Shaping an antibody against a Macrococcus NUDIX domain-containing protein

A surface that mixes charged and oily side chains poses an awkward chemical problem. A binder must cover the oily parts while making up for the water it strips from nearby charges. This site on a NUDIX domain-containing protein from Macrococcus is such a surface, with aromatic residues and valines on its strands and many polar residues in its loops. The binder is an antibody Fv, made of heavy-chain and light-chain variable domains. All structures and binding effects described here are computed, and none is measured.

Target sequence: MIWNGVSAIVIKNSKLLIVKSKSENKWSIPTGGIEAGESKEEALVREVHEETGYKVNIIRHVKQMKKKVKEYDVTVDYFYCNIIGGQLEIIDPDNEIAQVKWIEKDEYNKLNWLYPEDKEMIFNYL

Starting antibody: VH: QVQLVQSGAEVKKPGASVKVSCKAFGYKFTSLFIHWVRQAPGQGLEWVGWINPYDGETRYAQKFQGRVTMTRDTSISTAYMELSRLRSDDTAVYYCARSLTPFIDAFASWGQGTMVTVSS VL: DIQMTQSPSSVSASVGDRVTIACQASQYVDYFLNWYQQRPGKAPQLLIYKTSDLASGVPSRFSGSGSGTDFTLTINSLQPEDFATYYCQQDLSNPLTFGGGTKLEIK

Predicted structure:
Amino acid sequence: MIWNGVSAIVIKNSKLLIVKSKSENKWSIPTGGIEAGESKEEALVREVHEETGYKVNIIRHVKQMKKKVKEYDVTVDYFYCNIIGGQLEIIDPDNEIAQVKWIEKDEYNKLNWLYPEDKEMIFNYL
Amino acid sequence: QVQLVQSGAEVKKPGASVKVSCKAFGYKFTSLFIHWVRQAPGQGLEWVGWINPYDGETRYAQKFQGRVTMTRDTSISTAYMELSRLRSDDTAVYYCARSLTPFIDAFASWGQGTMVTVSS
Amino acid sequence: DIQMTQSPSSVSASVGDRVTIACQASQYVDYFLNWYQQRPGKAPQLLIYKTSDLASGVPSRFSGSGSGTDFTLTINSLQPEDFATYYCQQDLSNPLTFGGGTKLEIK
Repeated sequence: MIWNGVSAIVIKNSKLLIVKSKSENKWSIPTGGIEAGESKEEALVREVHEETGYKVNIIRHVKQMKKKVKEYDVTVDYFYCNIIGGQLEIIDPDNEIAQVKWIEKDEYNKLNWLYPEDKEMIFNYL
Repeated sequence: QVQLVQSGAEVKKPGASVKVSCKAFGYKFTSLFIHWVRQAPGQGLEWVGWINPYDGETRYAQKFQGRVTMTRDTSISTAYMELSRLRSDDTAVYYCARSLTPFIDAFASWGQGTMVTVSS
Repeated sequence: DIQMTQSPSSVSASVGDRVTIACQASQYVDYFLNWYQQRPGKAPQLLIYKTSDLASGVPSRFSGSGSGTDFTLTINSLQPEDFATYYCQQDLSNPLTFGGGTKLEIK
């Protein structure tokens, strides 16, 4: 099976935008699956808005990660983004987001991360 | 909050069919698999199969293959399980349950269960 | 198919005791191992997923450990509400399979 996703690195005022999952009670950058008929860029902007209420524009593609999880071939594209509008509001049609937060560098390593393998790469943007 | 609400208890004769419904609330119905699990009186848990509500794809445990059909109606956020050619050993509580995430088939959300009694 | 074997099938313990329940898979399941509590007449409730992650709202006296084929659920300082049947379940591959259950009774 194939699963394609996107993840947003959003920095403002030296703080990183993060979300906490209800299902696993752990932190990540905004992330989600690409829906049928969406480009990666459309999915990224939609996921950030749904999970956080913010509107972003994409500055650059950072990397693509590929891995196998059970029977899934998983591909995630990471994008570096700027805030261009919106305000904090969890819209979240999947009802999966418990919290939204801006964190500083000092707080980063104190949190329980959903994807520990991403920690070093994301930290480099703080 | 996530909730799964099932149809009421059924009493059936051997050879009949039963169709159990499971209505989902509090999340996007097409995002996560719905599983069916049964429990005969005094017995353990037995996985029957799953349906992907997004596209209707299914997988069934081998012992139910050819007798079970799982469907969904996305317009009313409802999954169904139909079991045909019922036997007395199909007497059980039938649960629907939802996967925790797309990659974790742990069931944090369960329906209340539907008792299906098959008696001659 | 991956068979899940639980032991013991039943255990009697007192409030305040530490209880362990073992679960063994017939094949490698990595960390894809989940634990449920079921009280009489109720649907199962998720306790632990991915071997050791606590489900939302589950008290910290529950913990899970293991890897590969051998897994343990531990209840520290048993409480009266912990009377139930406990099931392990693997979710690495279809068909998803459950252990036979462990009934925990208070003396």

Numbering runs sequentially along each chain and follows no antibody convention. Each mutant is compared with the reference, meaning the best design so far, which at first is the starting antibody.

Q: What happens when heavy-chain Phe103 changes to Leu?

A: The change is expected to hurt, so Phe stays. From the third heavy-chain binding loop, Phe103 nestles against target Trp3, Val69, Tyr72 and Val74, while its backbone hydrogen-bonds to target Lys70. The mutant cannot be placed reliably on the target, so its contacts are unknown. Leucine is also hydrophobic, but may cover this patch less well than a flat ring.

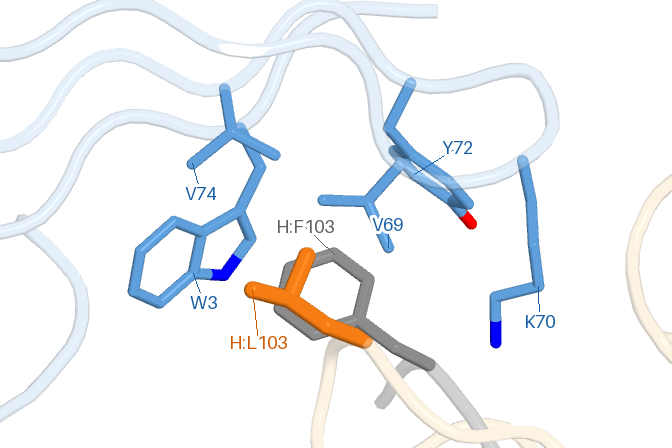
Heavy-chain Phe103 to Leu, with the old side chain gray, the new one orange, and target Trp3, Val69, Lys70, Tyr72 and Val74 blue. In every panel, a dashed line is a polar contact in that particular model; the text goes by what most predictions agree on, which may be fewer bonds.

Q: How does light-chain Asp91 to Thr fare?

A: It is also expected to hurt and is dropped. Asp91, in the third light-chain binding loop, holds target Lys70 through a salt bridge and a backbone hydrogen bond. No dependable binding arrangement emerges for the mutant, but threonine is neutral, so losing the charge pair is a likely cause.

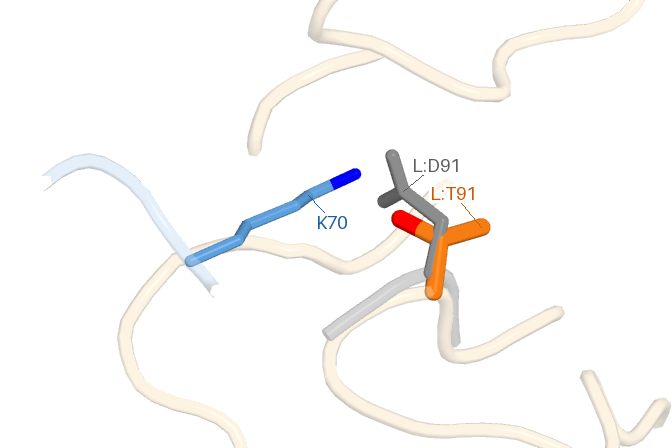
Light-chain Asp91 to Thr, overlaid on the earlier design's pose beside target Lys70.

Q: Does heavy-chain Lys28 to Arg make a difference?

A: Yes, it is expected to help, and this mutant becomes the reference. In the first heavy-chain binding loop, Lys28 forms a salt bridge with target Glu35, rests against Asp94 and shares a backbone hydrogen bond with Pro93. Arginine keeps these contacts, adds salt bridges to target Glu50 and Asp94, and leans on Pro93. Its broad charged tip can engage several acids at once, which probably outweighs coming near the target's positive Arg46.

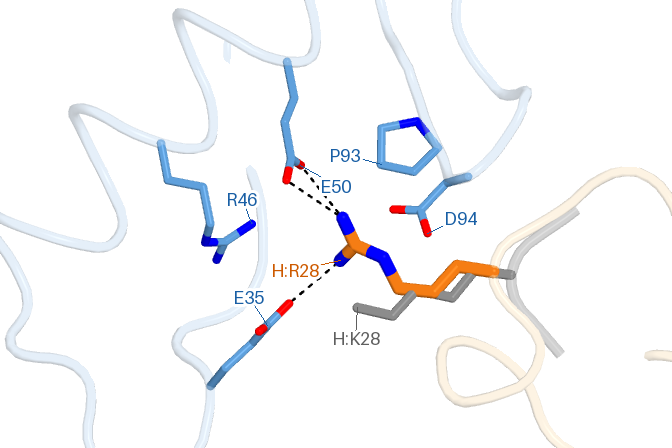
Heavy-chain Lys28 to Arg among target Glu35, Arg46, Glu50, Pro93 and Asp94.

Q: What about heavy-chain Asp105 to Trp?

A: This is expected to hurt badly, and the reference stands. Asp105, in the third binding loop, is another salt-bridge partner of target Lys70. Tryptophan lies against target Met1, Lys70 and Tyr72, but offers no negative charge. The wider contact apparently cannot repay the lost salt bridge.

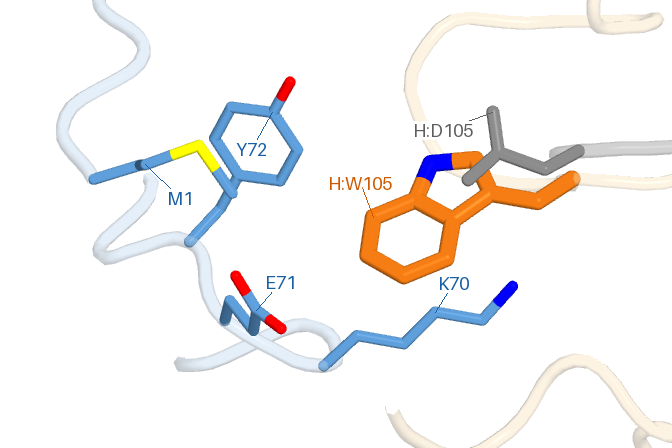
Heavy-chain Asp105 to Trp with target Met1, Lys70, Glu71 and Tyr72.

Q: What follows from changing light-chain Asp91 to Glu?

A: The predicted effect is about neutral, so the reference keeps Asp. Glutamate preserves the salt bridge to target Lys70, although the backbone hydrogen bond is lost. Set beside the threonine mutant, this suggests that charge matters more here than exact side-chain length.

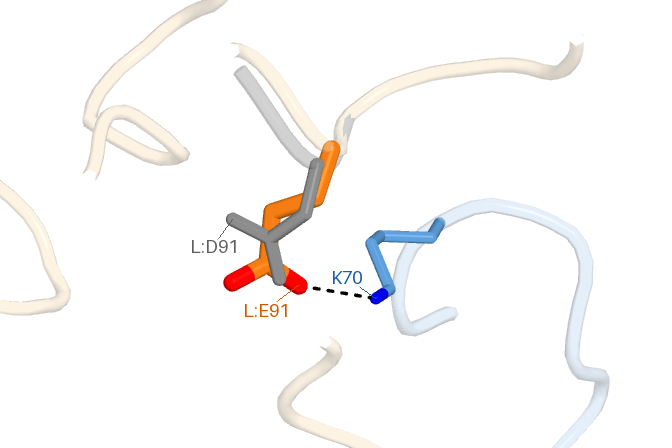
Light-chain Asp91 to Glu beside target Lys70.

Q: How do two light-chain changes, Phe32 to Trp and Asn94 to Thr, work together?

A: The pair is expected to help, and both enter the reference. Phe32, in the first binding loop, touches target Lys70, and the larger tryptophan reaches Val69 as well. In the third loop, Asn94 only grazes target Glu71, and threonine makes no lasting target contact. The broader ring is a plausible explanation, but the two changes arrive together and neither can be credited alone.

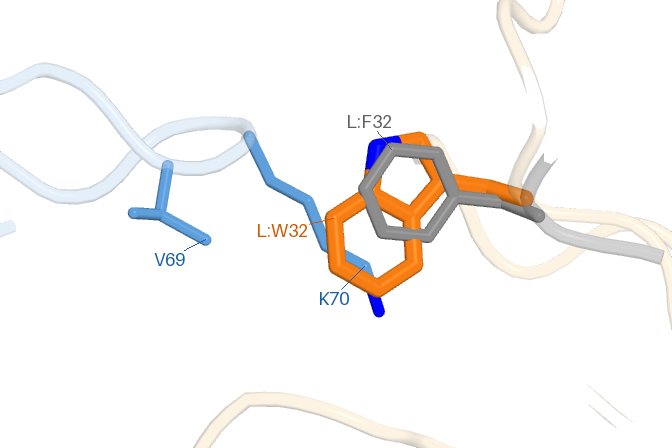
Light-chain Phe32 to Trp with target Val69 and Lys70.

Q: What does heavy-chain Phe103 to Tyr do?

A: Tyrosine is expected to hurt, so Phe remains. The new ring meets the same target residues, Trp3, Val69, Tyr72 and Val74, and the backbone bond to Lys70 survives. Contacts even appear elsewhere, with heavy-chain Arg28, Phe33 and Pro102 settling against target Glu35, Tyr72 and Trp3, respectively. The contacts therefore do not explain the result. One possibility is that a polar hydroxyl is costly to bury in this oily patch.

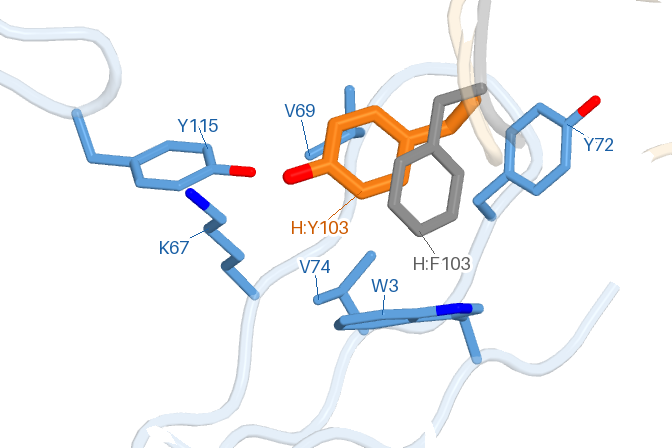
Heavy-chain Phe103 to Tyr amid target Trp3, Lys67, Val69, Tyr72, Val74 and Tyr115.

Q: And heavy-chain Gly26 to Tyr?

A: This change is expected to help and is carried forward. Both residues make the same backbone hydrogen bond from the first binding loop to target Asn95, and the ring adds no clear contact to account for the gain. Replacing flexible glycine might steady the loop, though that is only an inference.

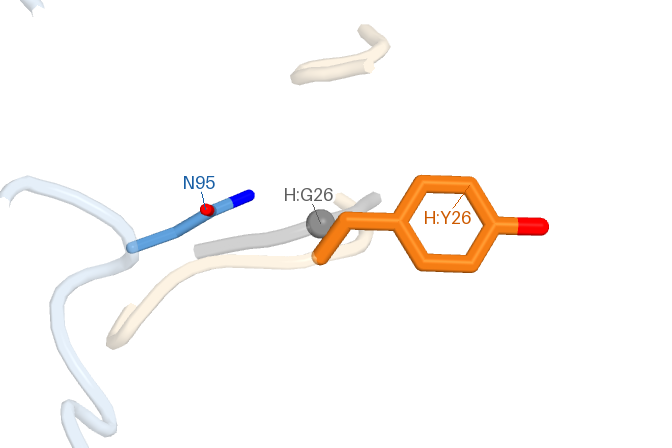
Heavy-chain Gly26 to Tyr next to target Asn95.

Q: How does light-chain Lys50 to Arg compare with the reference?

A: Here arginine is expected to hurt, and Lys is retained. Either residue, in the second light-chain binding loop, forms a salt bridge with target Glu24, but arginine also sits close to the target's positive Lys26. Repulsion may contribute, although lysine shows a similar approach in the starting design, so the explanation is tentative.

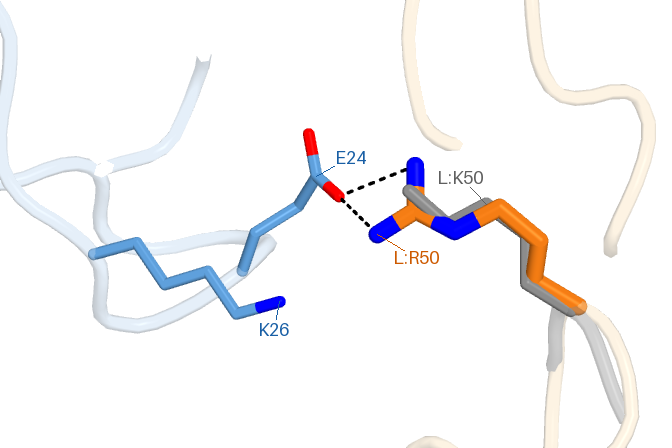
Light-chain Lys50 to Arg with target Glu24 and Lys26.

Q: What is the effect of heavy-chain Leu100 to Val?

A: It is expected to hurt a great deal and is set aside. Both side chains touch target Ser23 from the third binding loop, so the visible differences lie elsewhere. Heavy-chain Arg28 loses its salt bridge to target Asp94 and heavy-chain Thr101 loses contact with target Glu24, while heavy-chain Tyr27 gains contact with Asp94. Valine is shorter and branches nearer the backbone, which may shift the loop and disturb the wider fit.

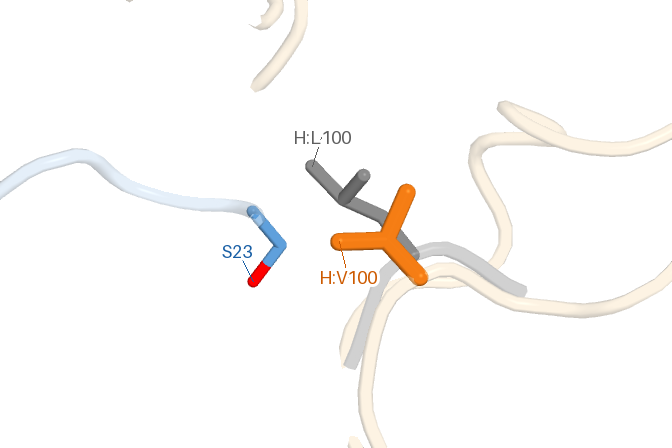
Heavy-chain Leu100 to Val beside target Ser23.

Q: What if the change is heavy-chain Arg28 to Phe?

A: Phenylalanine is expected to hurt severely, so Arg stays. Arginine pairs with target Glu35, Glu50 and Asp94, which an uncharged ring cannot do. The mutant's placement is too uncertain to describe, but the order of Arg, then Lys, then Phe fits an acidic cluster that favors a broad positive group.

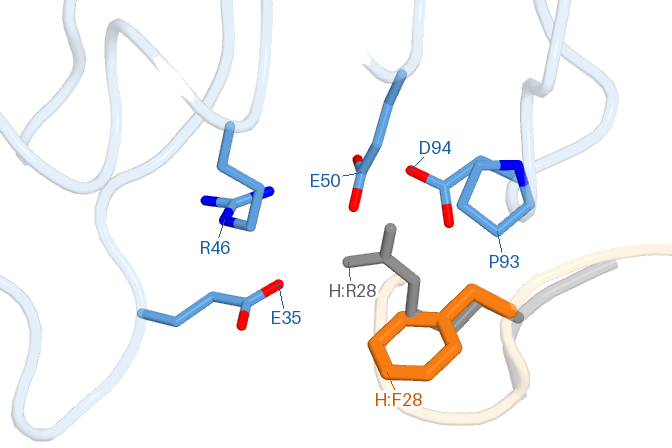
Heavy-chain Arg28 to Phe with target Glu35, Arg46, Glu50, Pro93 and Asp94.

Q: How does heavy-chain Pro102 to Val turn out?

A: Valine is expected to help and joins the reference. Proline, in the third binding loop, merely brushes target Trp3 and Tyr72, whereas valine sits firmly against Trp3. It probably extends the hydrophobic contact made by its neighbor, heavy-chain Phe103.

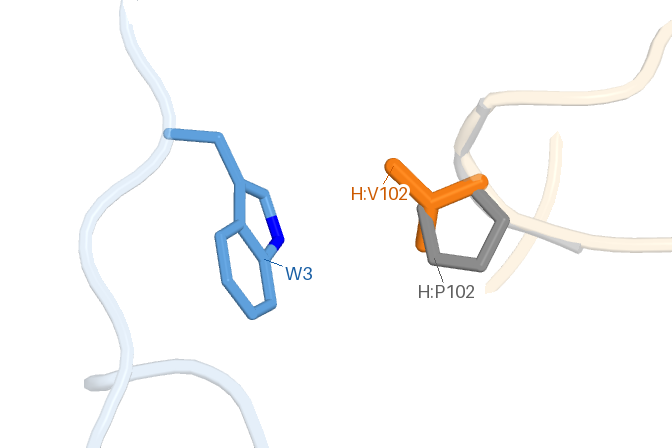
Heavy-chain Pro102 to Val beside target Trp3.

Q: What comes of combining heavy-chain Thr101 to Ser with light-chain Trp32 to Phe?

A: Together they are expected to hurt, and neither is kept. Thr101, in the third heavy-chain loop, rests on target Glu24, while serine only skims Ser23 and Glu24. On the light chain, phenylalanine still meets target Lys70 but no longer reaches Val69. Both smaller side chains give up contact, so either or both could be responsible.

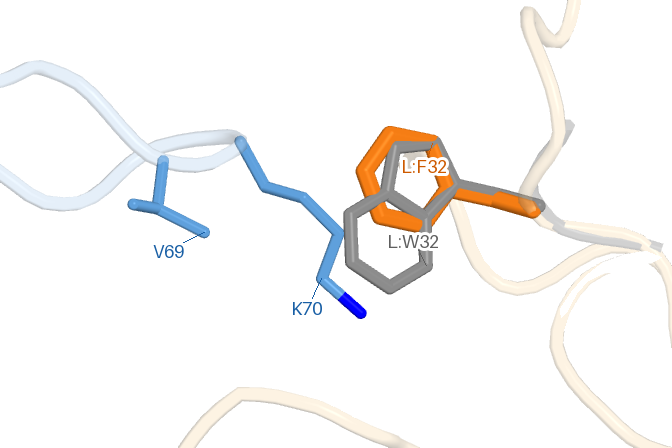
Light-chain Trp32 to Phe with target Val69 and Lys70.

Q: Where does heavy-chain Leu100 to Trp lead?

A: The mutant's new ring is expected to hurt, leaving the reference unchanged. Tryptophan keeps leucine's contact with target Ser23 and adds a hydrogen bond to its backbone, while heavy-chain Phe33 and Trp50 come against target Met1. However, heavy-chain Thr101 parts from target Glu24, and light-chain Asp53 loses its salt bridge to target Lys26. As with valine, a different shape here seems to unsettle contacts elsewhere.

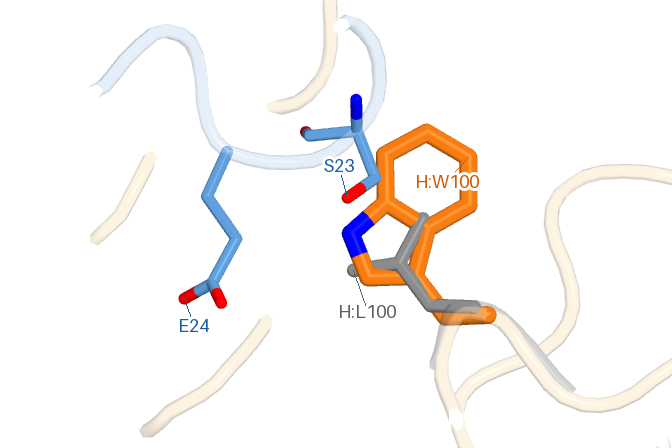
Heavy-chain Leu100 to Trp with target Ser23 and Glu24.

The best design of the series carries heavy-chain Gly26 to Tyr, Lys28 to Arg and Pro102 to Val, with light-chain Phe32 to Trp and Asn94 to Thr. Together these changes are expected to help greatly relative to the start, and the interface is predicted with confidence.

Its sequence is: VH: QVQLVQSGAEVKKPGASVKVSCKAFYYRFTSLFIHWVRQAPGQGLEWVGWINPYDGETRYAQKFQGRVTMTRDTSISTAYMELSRLRSDDTAVYYCARSLTVFIDAFASWGQGTMVTVSS VL: DIQMTQSPSSVSASVGDRVTIACQASQYVDYWLNWYQQRPGKAPQLLIYKTSDLASGVPSRFSGSGSGTDFTLTINSLQPEDFATYYCQQDLSTPLTFGGGTKLEIK

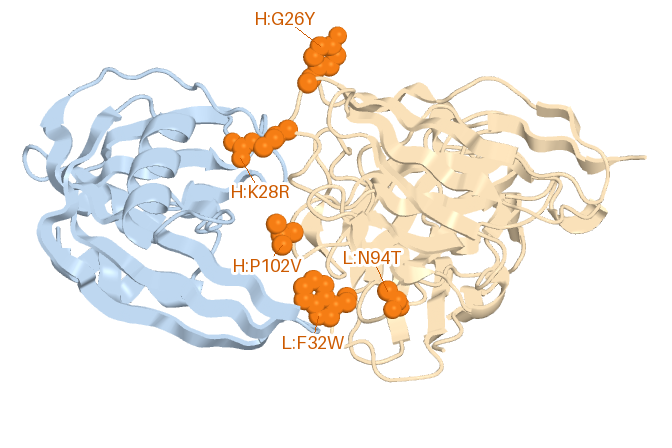
The whole final complex, with the target pale blue, the antibody pale orange and the side chains that differ from the start as orange spheres.

Against this target, the predictions favor a hydrophobic center flanked by matched charges. Heavy-chain Phe103 covers target Trp3, Val69, Tyr72 and Val74, supported by heavy-chain Val102. Heavy-chain Arg28 serves the target's acidic Glu35, Glu50 and Asp94. Target Lys70 is best met by acids, with Asp at heavy-chain 105 and Asp or Glu at light-chain 91. Around these, the preferred residues are heavy-chain Tyr26 and Leu100 and light-chain Lys50. Light-chain Trp32 and heavy-chain Thr101 also look useful, though the evidence comes only from paired changes.

The predictions disfavor replacing the partners of Lys70 or the acidic cluster with neutral residues, putting Leu or Tyr at heavy-chain 103, putting Val or Trp at heavy-chain 100, and using Arg at light-chain 50. An added contact is a poor guide by itself, so check which charge pairs and neighboring contacts it displaces.